User: Acyl carrier protein from the Terrabacteria group offers a site where a small greasy patch on a helix lies among many acidic side chains. How does an antibody cover such a surface, when carboxylates are so costly to take out of water?

The target sequence is: MSSEEILEKVKAIIVEQLGVADTAVTMEASFIDDLGADSLDIVELVMAIEEEFDIEIPDSDAEKVVTVGDVVDYIKENVQ

The starting antibody Fv is: VH: EVTLKESGPALVKPTQTLTLTCTFSGFSLSEKGRHFGWIRQPPGKALEWLANIYSSGNKTYNPSLKNRLTISKDTSKNQVVLTMTNMDPVDTATYYCARSHRQSYDVWGQGTMVTVSS VL: DIQMTQSPSSLSASVGDRVTITCLASEDIIFYLAWYQQKPGKAPKLLIYAAVRLQSGVPSRFSGSGSGTDYTLTISSLQPEDFATYYCQQSRNSSLTFGGGTKVEIK

In silico complex, binder last:
């Protein structure tokens, strides 16, 4: 699965969950600082991503995630 | 619709190895929703988590039982298998398999009672 | 590992009562918490995931709340079919733990 395909799916999840504009969701965007996610938003985003890509994201890995690009890179490394 | 069913011996002698099989239907192991766990419950007591197996192949175990547990899956048979070594009467419990979704067990088998006695 | 202290261990209430059950985690679990209902002789049933989200098919009288280490399951108007034992379960880390359970008896 290409990074472009992954970003498109991740963007759809973020737009739906956070109510942000499509154009705000860039690889460099910070979930907290740029997209306005709180801690419950992050947990729900993690769970939605796990469901969409059929992966698990342990909290130790989720803690390291700051930007949309961090998520895309994580998915690329873990998708079958 | 996903359903799960546990199978294995109802009676095990102390020191023997228990092997439990969870057979599921409504999807194959090659499809979405391939995270599973085993949970047990001694009579009249609380639930105790034993192990998880994830679609990635990663496995996690209850640290207090880690040396005694092995979890595996067999995609050709749509089965998840738990092996627990060196059984003791304190291991007498109902054993459940369950599907993990959203980091929660949303589908459970009916459970199988395992009694450990001489 | 993260210990889950569930209280009370049992309670008696009348049909129509508001019932609250609490779970205290030994460290911050950041909404990684589920609530289960178990009736005698049956497997547990998922009620709440992500601390606050109602599972599909679960009556709206059930709700979850809390944050950090303190979480609550509320039954807004107890019904006869809610007579059961309730468990919380944390999933913050790879070593999942359940609370000790709360038995709800109808008075």
């Amino acid at each position: 699965m290409s990074s472009e395909e992954i970003l498109e799916k991740v963007k759809a999840i973020i737009v739906e969950q956070l109510g942000v504009a499509d154009t705000a969701v860039t690889m460099e965007a910070s979930f907290i600082d740029d997209l306005g996610a709180d801690s419950l938003d992050i947990v729900e985003l993690v769970m939605a991503i796990e469901e969409e890509f059929d992966i698990e994201i342990p909290d130790s890995d989720a803690e390291k995630v700051v930007t949309v690009g961090d998520v895309v890179d994580y998915i690329k490394e873990n998708v079958q | 619709e996903v359903t799960l069913k546990e199978s294995g011996p109802a009676l095990v002698k102390p020191t023997q190895t228990l092997t439990l099989t969870c057979t599921f239907s409504g999807f194959s192991l090659s499809e979405k929703g391939r995270h599973f766990g085993w949970i047990r419950q001694p009579p009249g007591k609380a639930l105790e988590w034993l192990a998880n197996i994830y679609s990635s192949g990663n496995k996690t175990y209850n640290p207090s039982l880690k040396n005694r547990l092995t979890i595996s899956k067999d995609t050709s048979k749509n089965q998840v298998v738990l092996t627990m070594t060196n059984m003791d009467p304190v291991d007498t419990a109902t054993y459940y398999c369950a599907r993990s979704h959203r980091q929660s067990y949303d589908v459970w088998g009916q459970g199988t009672m395992v009694t450990v006695s001489s | 590992d993260i210990q889950m202290t569930q209280s009370p261990s049992s309670l008696s209430a009348s049909v129509g009562d508001r019932v609250t059950i609490t779970c205290l985690a030994s460290e911050d679990i950041i909404f990684y918490l589920a609530w289960y209902q178990q009736k005698p002789g049956k497997a547990p049933k998922l009620l709440i995931y992500a601390a606050v989200r109602l599972q599909s098919g679960v009556p709206s009288r059930f709700s979850g709340s809390g944050s950090g280490t303190d979480y609550t399951l509320t039954i807004s108007s107890l019904q006869p079919e809610d007579f059961a034992t309730y468990y919380c379960q944390q999933s913050r880390n790879s070593s999942l733990t359940f609370g000790g359970g709360t038995k709800v008896e109808i008075k």

Reply: We can compare variants, each made by one or more swaps in the template, meaning the best design so far. All structures and binding effects here are predictions from computer-built interfaces, and none is measured. Residues are numbered sequentially along each chain, without an antibody numbering scheme.

At the start, the light chain covers the target's Leu40, Val43 and Met47, while the heavy chain meets the stretch from Met47 to Glu56.

User: What happens with heavy-chain S56D together with light-chain Y32N and R92Q?

Reply: The combination is predicted to be very harmful. In the template, heavy-chain Ser56 hydrogen-bonds to target Glu56, light-chain Tyr32 rests against target Val43 and Met47, and light-chain Arg92 forms salt bridges with target Asp59 and Glu63. The variant has no reliable pose. Lost aromatic packing and a more negative charge are plausible causes, but no single swap can be blamed.

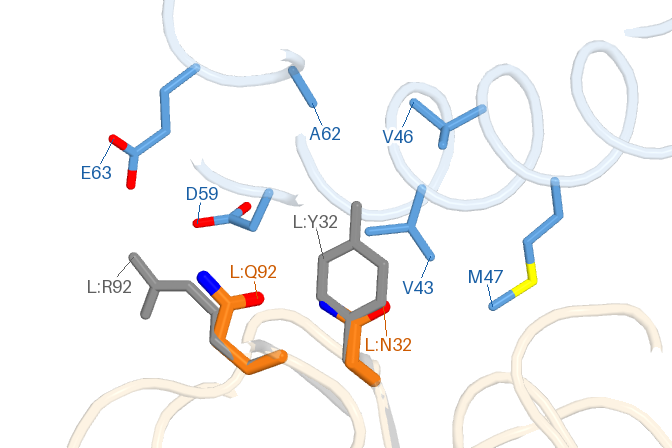
Light-chain Y32N and R92Q, overlaid on the template's pose near target Val43, Met47, Asp59 and Glu63, with old side chains gray, new ones orange and target residues blue. The close-ups each come from a single predicted structure, whose polar contacts are dashed; the text follows the consensus of the predictions, so the two can differ.

User: What about light-chain Y49I, in the framework?

Reply: This swap is predicted to be harmful. Light-chain Tyr49 only grazes target Met47, yet with isoleucine the complex cannot be placed with confidence. So faint a contact does not explain the result.

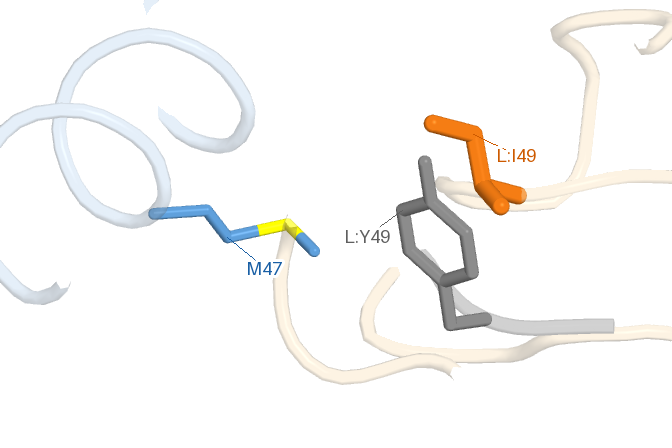
Light-chain Y49I beside target Met47.

User: And light-chain I30N, in CDR-L1?

Reply: It is predicted to be helpful, and Asn30 enters the template. Both side chains only skim target Ser39 and Val43, so the contacts offer no explanation. A polar amide may simply suit the rim of the interface better than a hydrocarbon does.

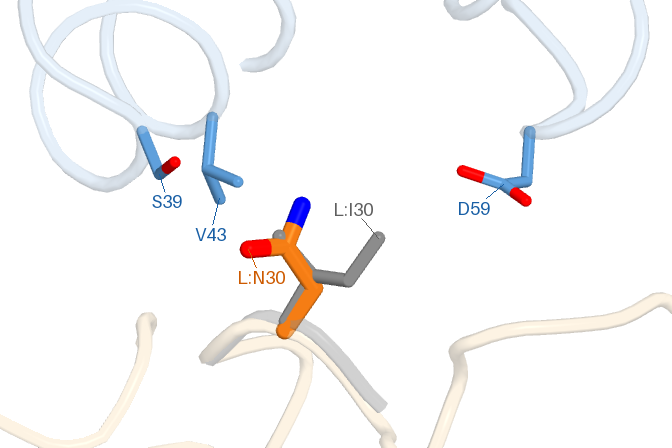
Light-chain I30N near target Ser39, Val43 and Asp59.

User: How does the neighboring light-chain F31S fare?

Reply: The prediction is that it is very harmful. Light-chain Phe31 lies across target Ser39, Leu40 and Val43, and the serine variant yields no dependable pose. A small polar side chain probably cannot replace the ring as a cover for this hydrophobic patch.

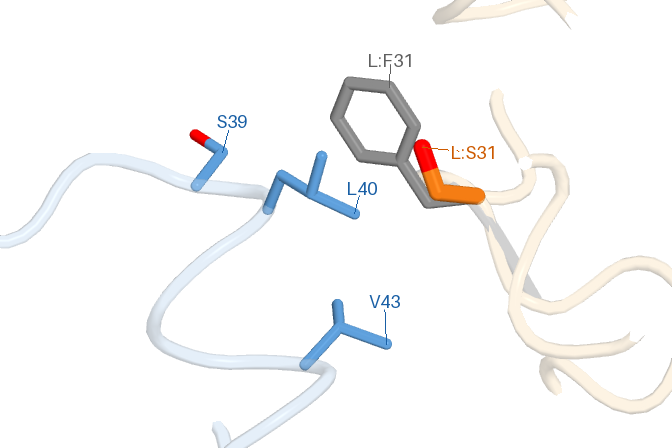
Light-chain F31S, overlaid on the template's pose, with target Ser39, Leu40 and Val43.

User: What does heavy-chain Q103R do in CDR-H3?

Reply: Arginine is predicted to be helpful here and is carried forward. The glutamine touches and hydrogen-bonds to target Glu50. The arginine makes a salt bridge with that residue, leans on target Met47 and hydrogen-bonds to the backbone of target Ile57. Its long stem and charged tip seem to suit a spot where greasy and acidic surfaces meet. Elsewhere, heavy-chain Ser55 gains a hydrogen bond to target Asp54, while heavy-chain His35 loses its contacts with target Ile55.

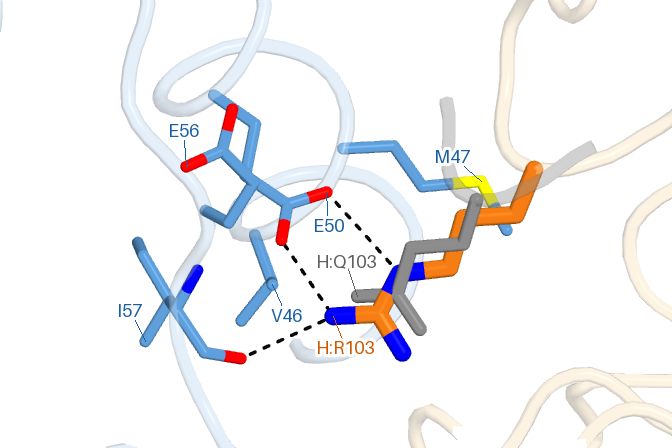
Heavy-chain Q103R among target Met47, Glu50 and Ile57.

User: What comes of light-chain Y32F, in CDR-L1?

Reply: It is predicted to be harmful. Phenylalanine sits against target Val43 and Met47 just as tyrosine does. Farther off, heavy-chain Ser55 loses its hydrogen bond to target Asp54, and heavy-chain His35 regains contact with target Ile55. The hydroxyl appears to matter, though its contacts do not show why.

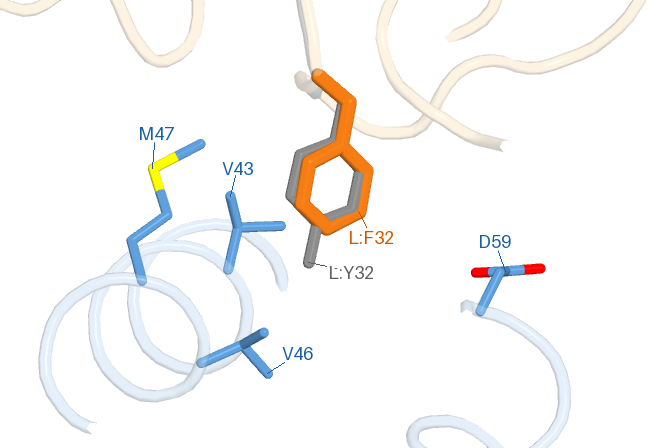
Light-chain Y32F with target Val43, Val46, Met47 and Asp59.

User: And heavy-chain K32H, in CDR-H1?

Reply: This one is predicted to be harmless, with no real gain, so the template keeps lysine. A glancing contact with target Asp54 gives way to histidine resting on target Glu52, apparently an even trade.

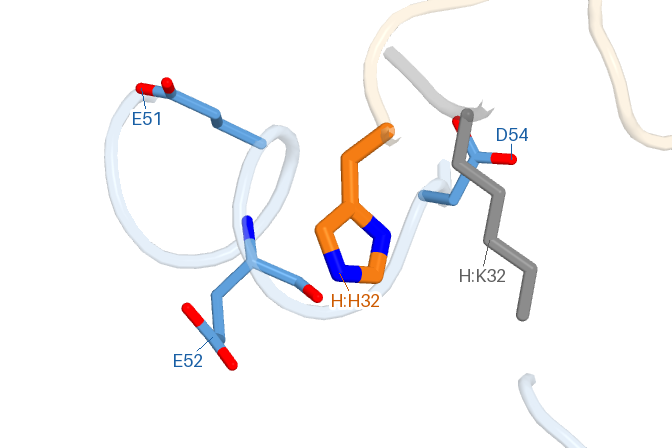
Heavy-chain K32H near target Glu51, Glu52 and Asp54.

User: Suppose heavy-chain H35K, Y54R and H101K come together?

Reply: Together they are predicted to be very helpful, and all three join the template. In CDR-H1, His35 hardly reaches the target, whereas Lys35 forms a salt bridge with target Glu56. In CDR-H2, Tyr54 lies against that same glutamate, whereas Arg54 stretches along target Asp54, Ile55 and Glu56 and pairs with both acids. In CDR-H3, Lys101 has less contact with target Glu51 than His101 does.

Heavy-chain Ser56 also settles onto target Asp54 with hydrogen bonds, while heavy-chain Ser55 loses its bond there and light-chain Ala50 leaves target Met47. Matching positive charges to the acidic loop is the likely benefit, but this variant cannot divide the credit.

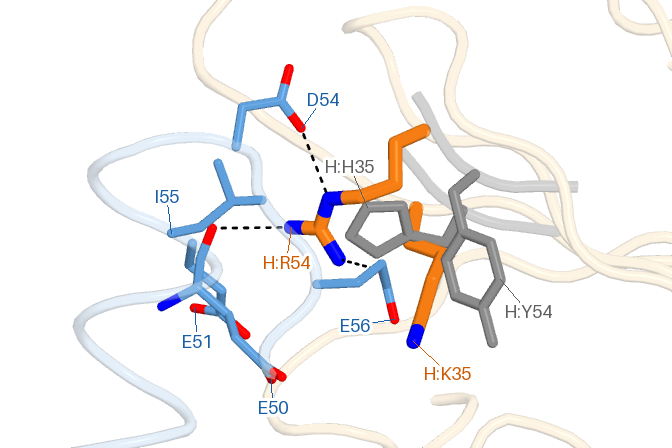
Heavy-chain Y54R and H35K with target Asp54, Ile55 and Glu56.

User: What is the effect of heavy-chain G33S, in CDR-H1?

Reply: The predicted effect is neutral, and glycine stays. Glycine only brushes target Glu51 and Asp54, while serine presses on both and hydrogen-bonds to Asp54. The added contacts bring no evident advantage, perhaps because a new hydrogen bond only repays the cost of displacing water.

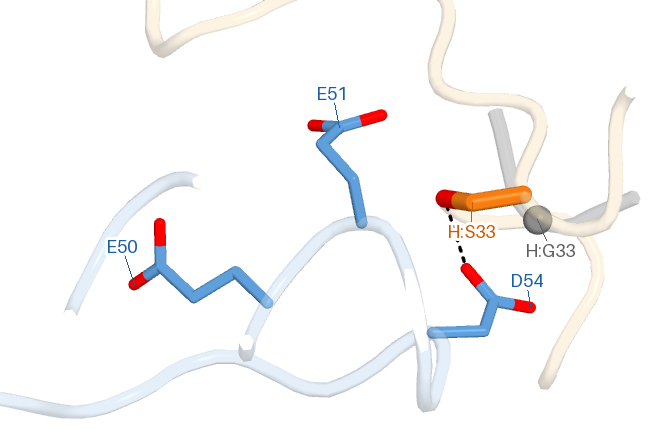
Heavy-chain G33S beside target Glu50, Glu51 and Asp54.

User: How about heavy-chain S56I, in CDR-H2?

Reply: Isoleucine is predicted to be harmful. It still touches target Asp54 but lacks the serine's hydrogen bonds to that residue, which involve the backbones of both partners. Heavy-chain Ser55 picks up a bond to the same aspartate, evidently without making up the loss. A small polar residue probably fits this close approach better.

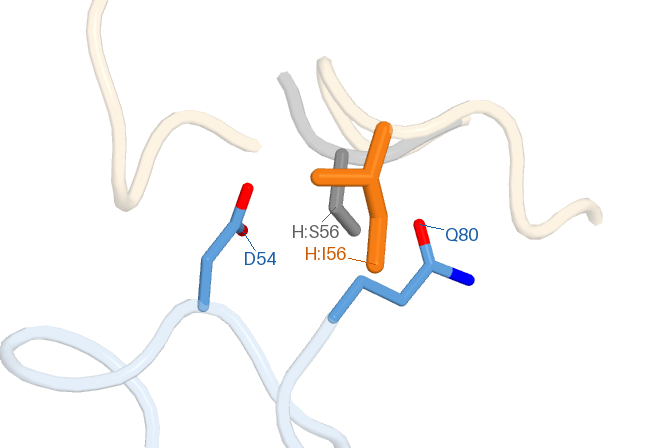
Heavy-chain S56I with target Asp54 and Gln80.

User: What about heavy-chain R54N with light-chain F31V and R53L?

Reply: This set is predicted to be very harmful. Heavy-chain Asn54 scarcely reaches target Asp54, and the arginine's salt bridges are gone. Light-chain Val31 keeps contact with target Val43 but not Ser39 or Leu40. Light-chain Leu53, in CDR-L2, still touches target Glu44 but cannot pair with its charge. Any of these losses could contribute.

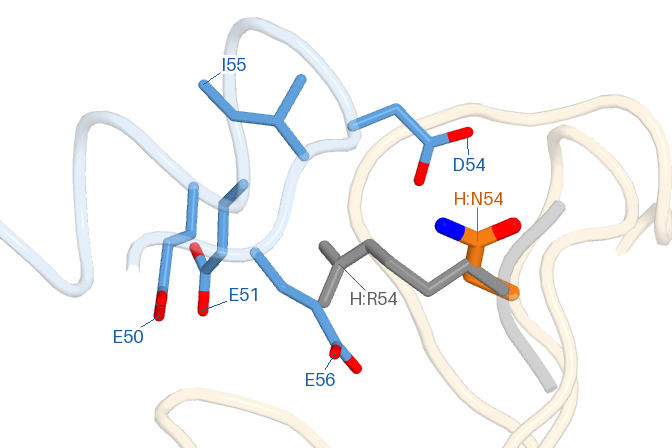
Heavy-chain R54N near target Asp54, Ile55 and Glu56.

User: And heavy-chain R54W and S55K with light-chain N30S?

Reply: The prediction is again very harmful. Heavy-chain Trp54 rests only on target Glu56, without the arginine's salt bridges, and heavy-chain Ser56 loses its hold on target Asp54. Heavy-chain Lys55 makes fuller contact with that aspartate than serine does, while light-chain Ser30 skims target Val43 much like asparagine. Heavy-chain Lys101 gains a salt bridge to target Glu51. Net charge is unchanged, which suggests that the placement of a charge matters, though the swaps are not separated.

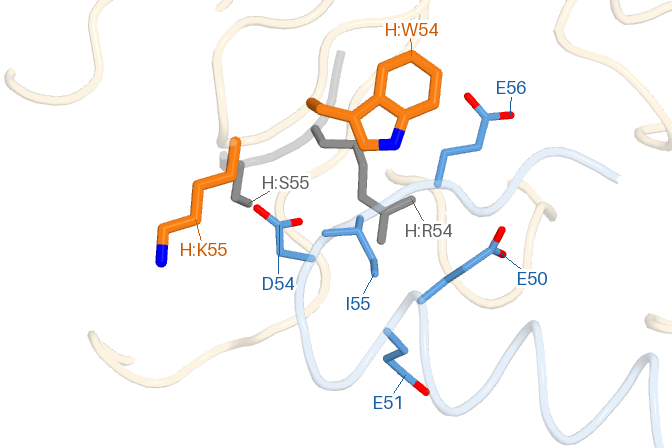
Heavy-chain R54W and S55K with target Glu51, Asp54 and Glu56.

User: What does heavy-chain S55N do?

Reply: It is predicted to be harmless, and the template is unchanged. Serine and asparagine both make only marginal contact with target Asp54, so there seems little to gain or lose.

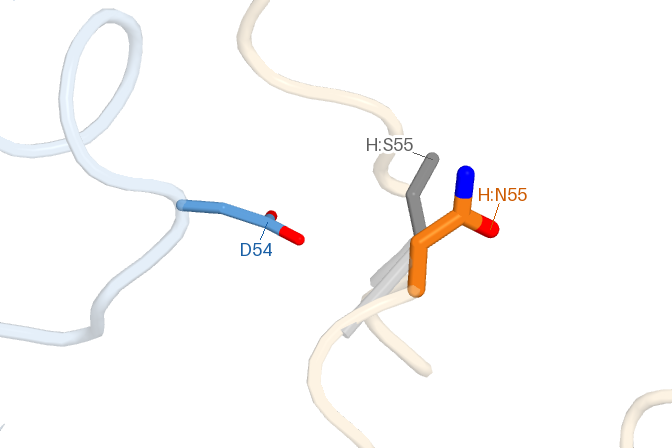
Heavy-chain S55N beside target Asp54.

User: How does heavy-chain R103I fare?

Reply: That swap is predicted to be very harmful. Isoleucine keeps the contact with target Met47 but gives up the salt bridge to Glu50 and the hydrogen bond to the Ile57 backbone. Heavy-chain Arg54 also loses some packing against the target's loop. Since glutamine also trails arginine, this position appears to need both reach and positive charge.

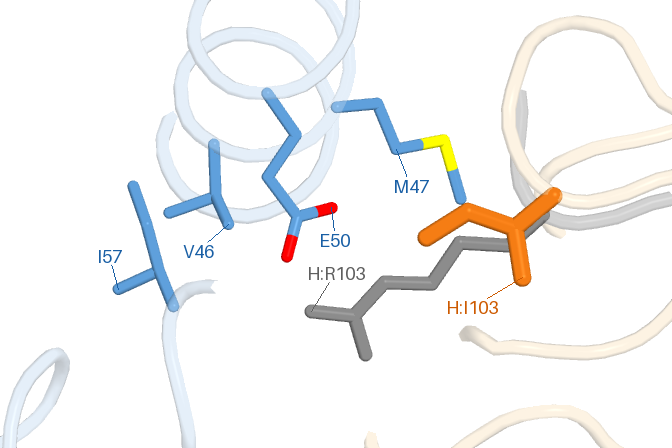
Heavy-chain R103I among target Met47, Glu50 and Ile57.

User: What happens with light-chain Y49L?

Reply: Leucine is predicted to be harmless but no better, so tyrosine stays. In this template the tyrosine just grazes target Glu44, and leucine has no consistent target contact. Light-chain Val52 loses contact with target Leu40, while heavy-chain Arg102 gains it with target Ala48 and Glu51. The contrast with Y49I might reflect isoleucine's branching close to the backbone, but the templates differ too.

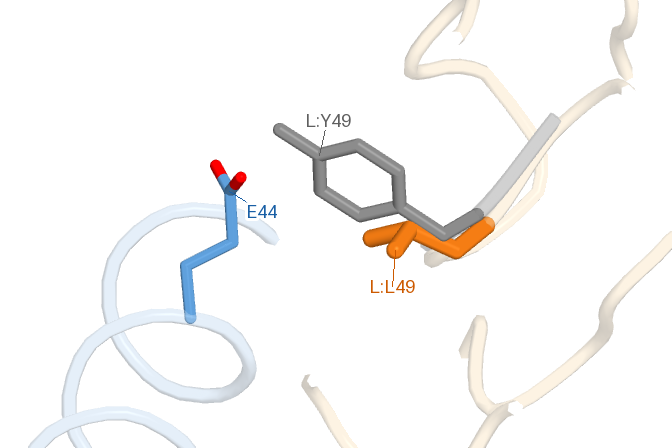
Light-chain Y49L near target Glu44.

User: And light-chain Y32W?

Reply: The larger ring is predicted to be harmful. Tryptophan adds target Val46 to the tyrosine's contacts with Val43 and Met47. However, heavy-chain Arg103 comes off target Met47, and heavy-chain Ser56 loses part of its grip on target Asp54. Extra bulk here may disturb the fit elsewhere.

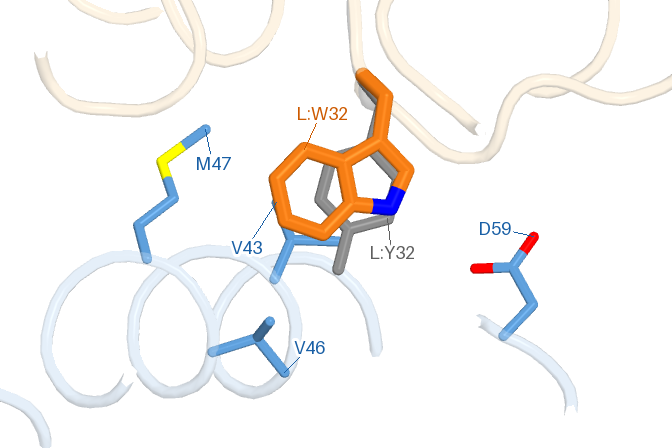
Light-chain Y32W with target Val43, Val46 and Met47.

User: What about heavy-chain R54Y alone?

Reply: Returning to tyrosine is predicted to be harmful. It touches and hydrogen-bonds to target Glu56, but cannot reproduce the arginine's salt bridges to target Asp54 and Glu56. Heavy-chain Lys35 loses its own salt bridge as well. This variant isolates heavy-chain Arg54 and supports giving it a share of the earlier triple swap's benefit.

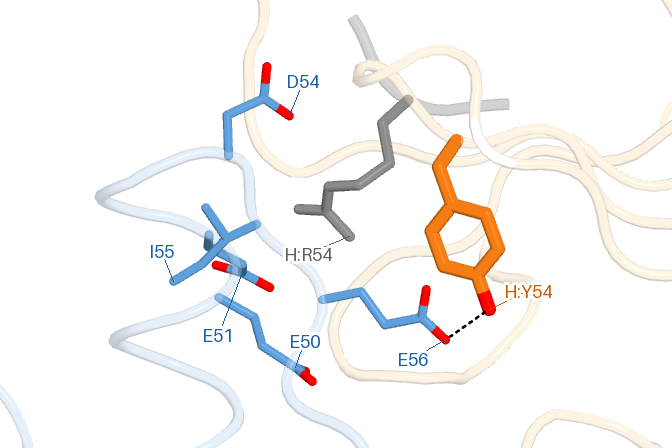
Heavy-chain R54Y beside target Asp54, Ile55 and Glu56.

User: What comes of heavy-chain S55G?

Reply: Removing the side chain is predicted to be harmless, with no gain to carry forward. Glycine, like serine, only brushes target Asp54. Together with S55N, this suggests that the serine side chain contributes little.

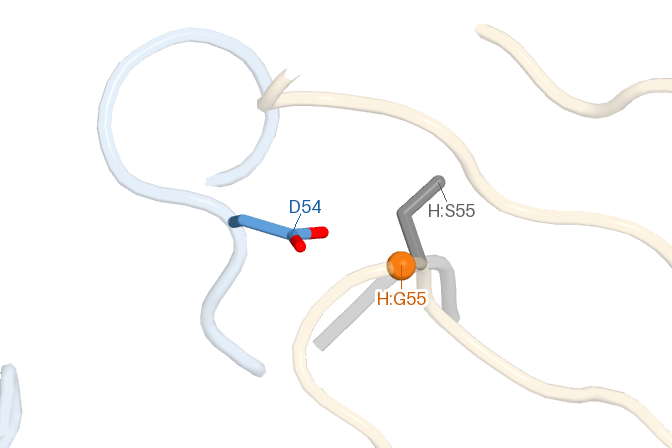
Heavy-chain S55G near target Asp54.

User: Which design is best overall?

Reply: It is the template carrying light-chain I30N and heavy-chain H35K, Y54R, H101K and Q103R. It is predicted to bind far better than the start, and its interface is modelled with confidence.

Its sequence is: VH: EVTLKESGPALVKPTQTLTLTCTFSGFSLSEKGRKFGWIRQPPGKALEWLANIRSSGNKTYNPSLKNRLTISKDTSKNQVVLTMTNMDPVDTATYYCARSKRRSYDVWGQGTMVTVSS VL: DIQMTQSPSSLSASVGDRVTITCLASEDINFYLAWYQQKPGKAPKLLIYAAVRLQSGVPSRFSGSGSGTDYTLTISSLQPEDFATYYCQQSRNSSLTFGGGTKVEIK

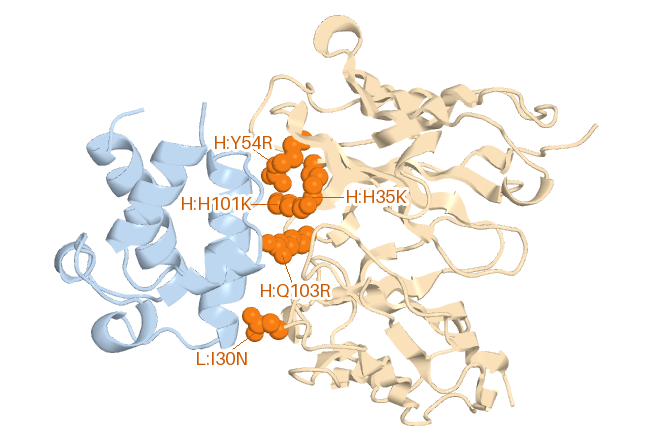
The whole final complex, with the target pale blue, the binder pale orange and the side chains that differ from the start as orange spheres.

User: So what does this target want from a binder?

Reply: The predictions favor long, positively charged side chains placed where they reach particular acids. Heavy-chain Arg54 spans target Asp54 and Glu56, and heavy-chain Arg103 pairs with target Glu50 while lying on Met47. Single swaps support both. Heavy-chain Lys32 and Lys35 and light-chain Arg53 and Arg92 add salt bridges to target Glu52, Glu56, Glu44 and Asp59, respectively, though their individual worth is less certain.

Over the target's Leu40, Val43 and Met47, the predictions favor the aromatic pair of light-chain Phe31 and Tyr32, with tyrosine preferred to either phenylalanine or tryptophan at the latter position. They also favor a small hydrogen-bonding serine at heavy-chain position 56 and asparagine over isoleucine at light-chain position 30, while heavy-chain position 55 tolerates asparagine or glycine.

They argue against replacing the two key heavy-chain arginines with neutral residues, shrinking the light-chain aromatic pair, or putting isoleucine at heavy-chain position 56 or light-chain position 49. Extra contact alone is no assurance of better predicted binding, especially when it costs existing salt bridges or hydrogen bonds.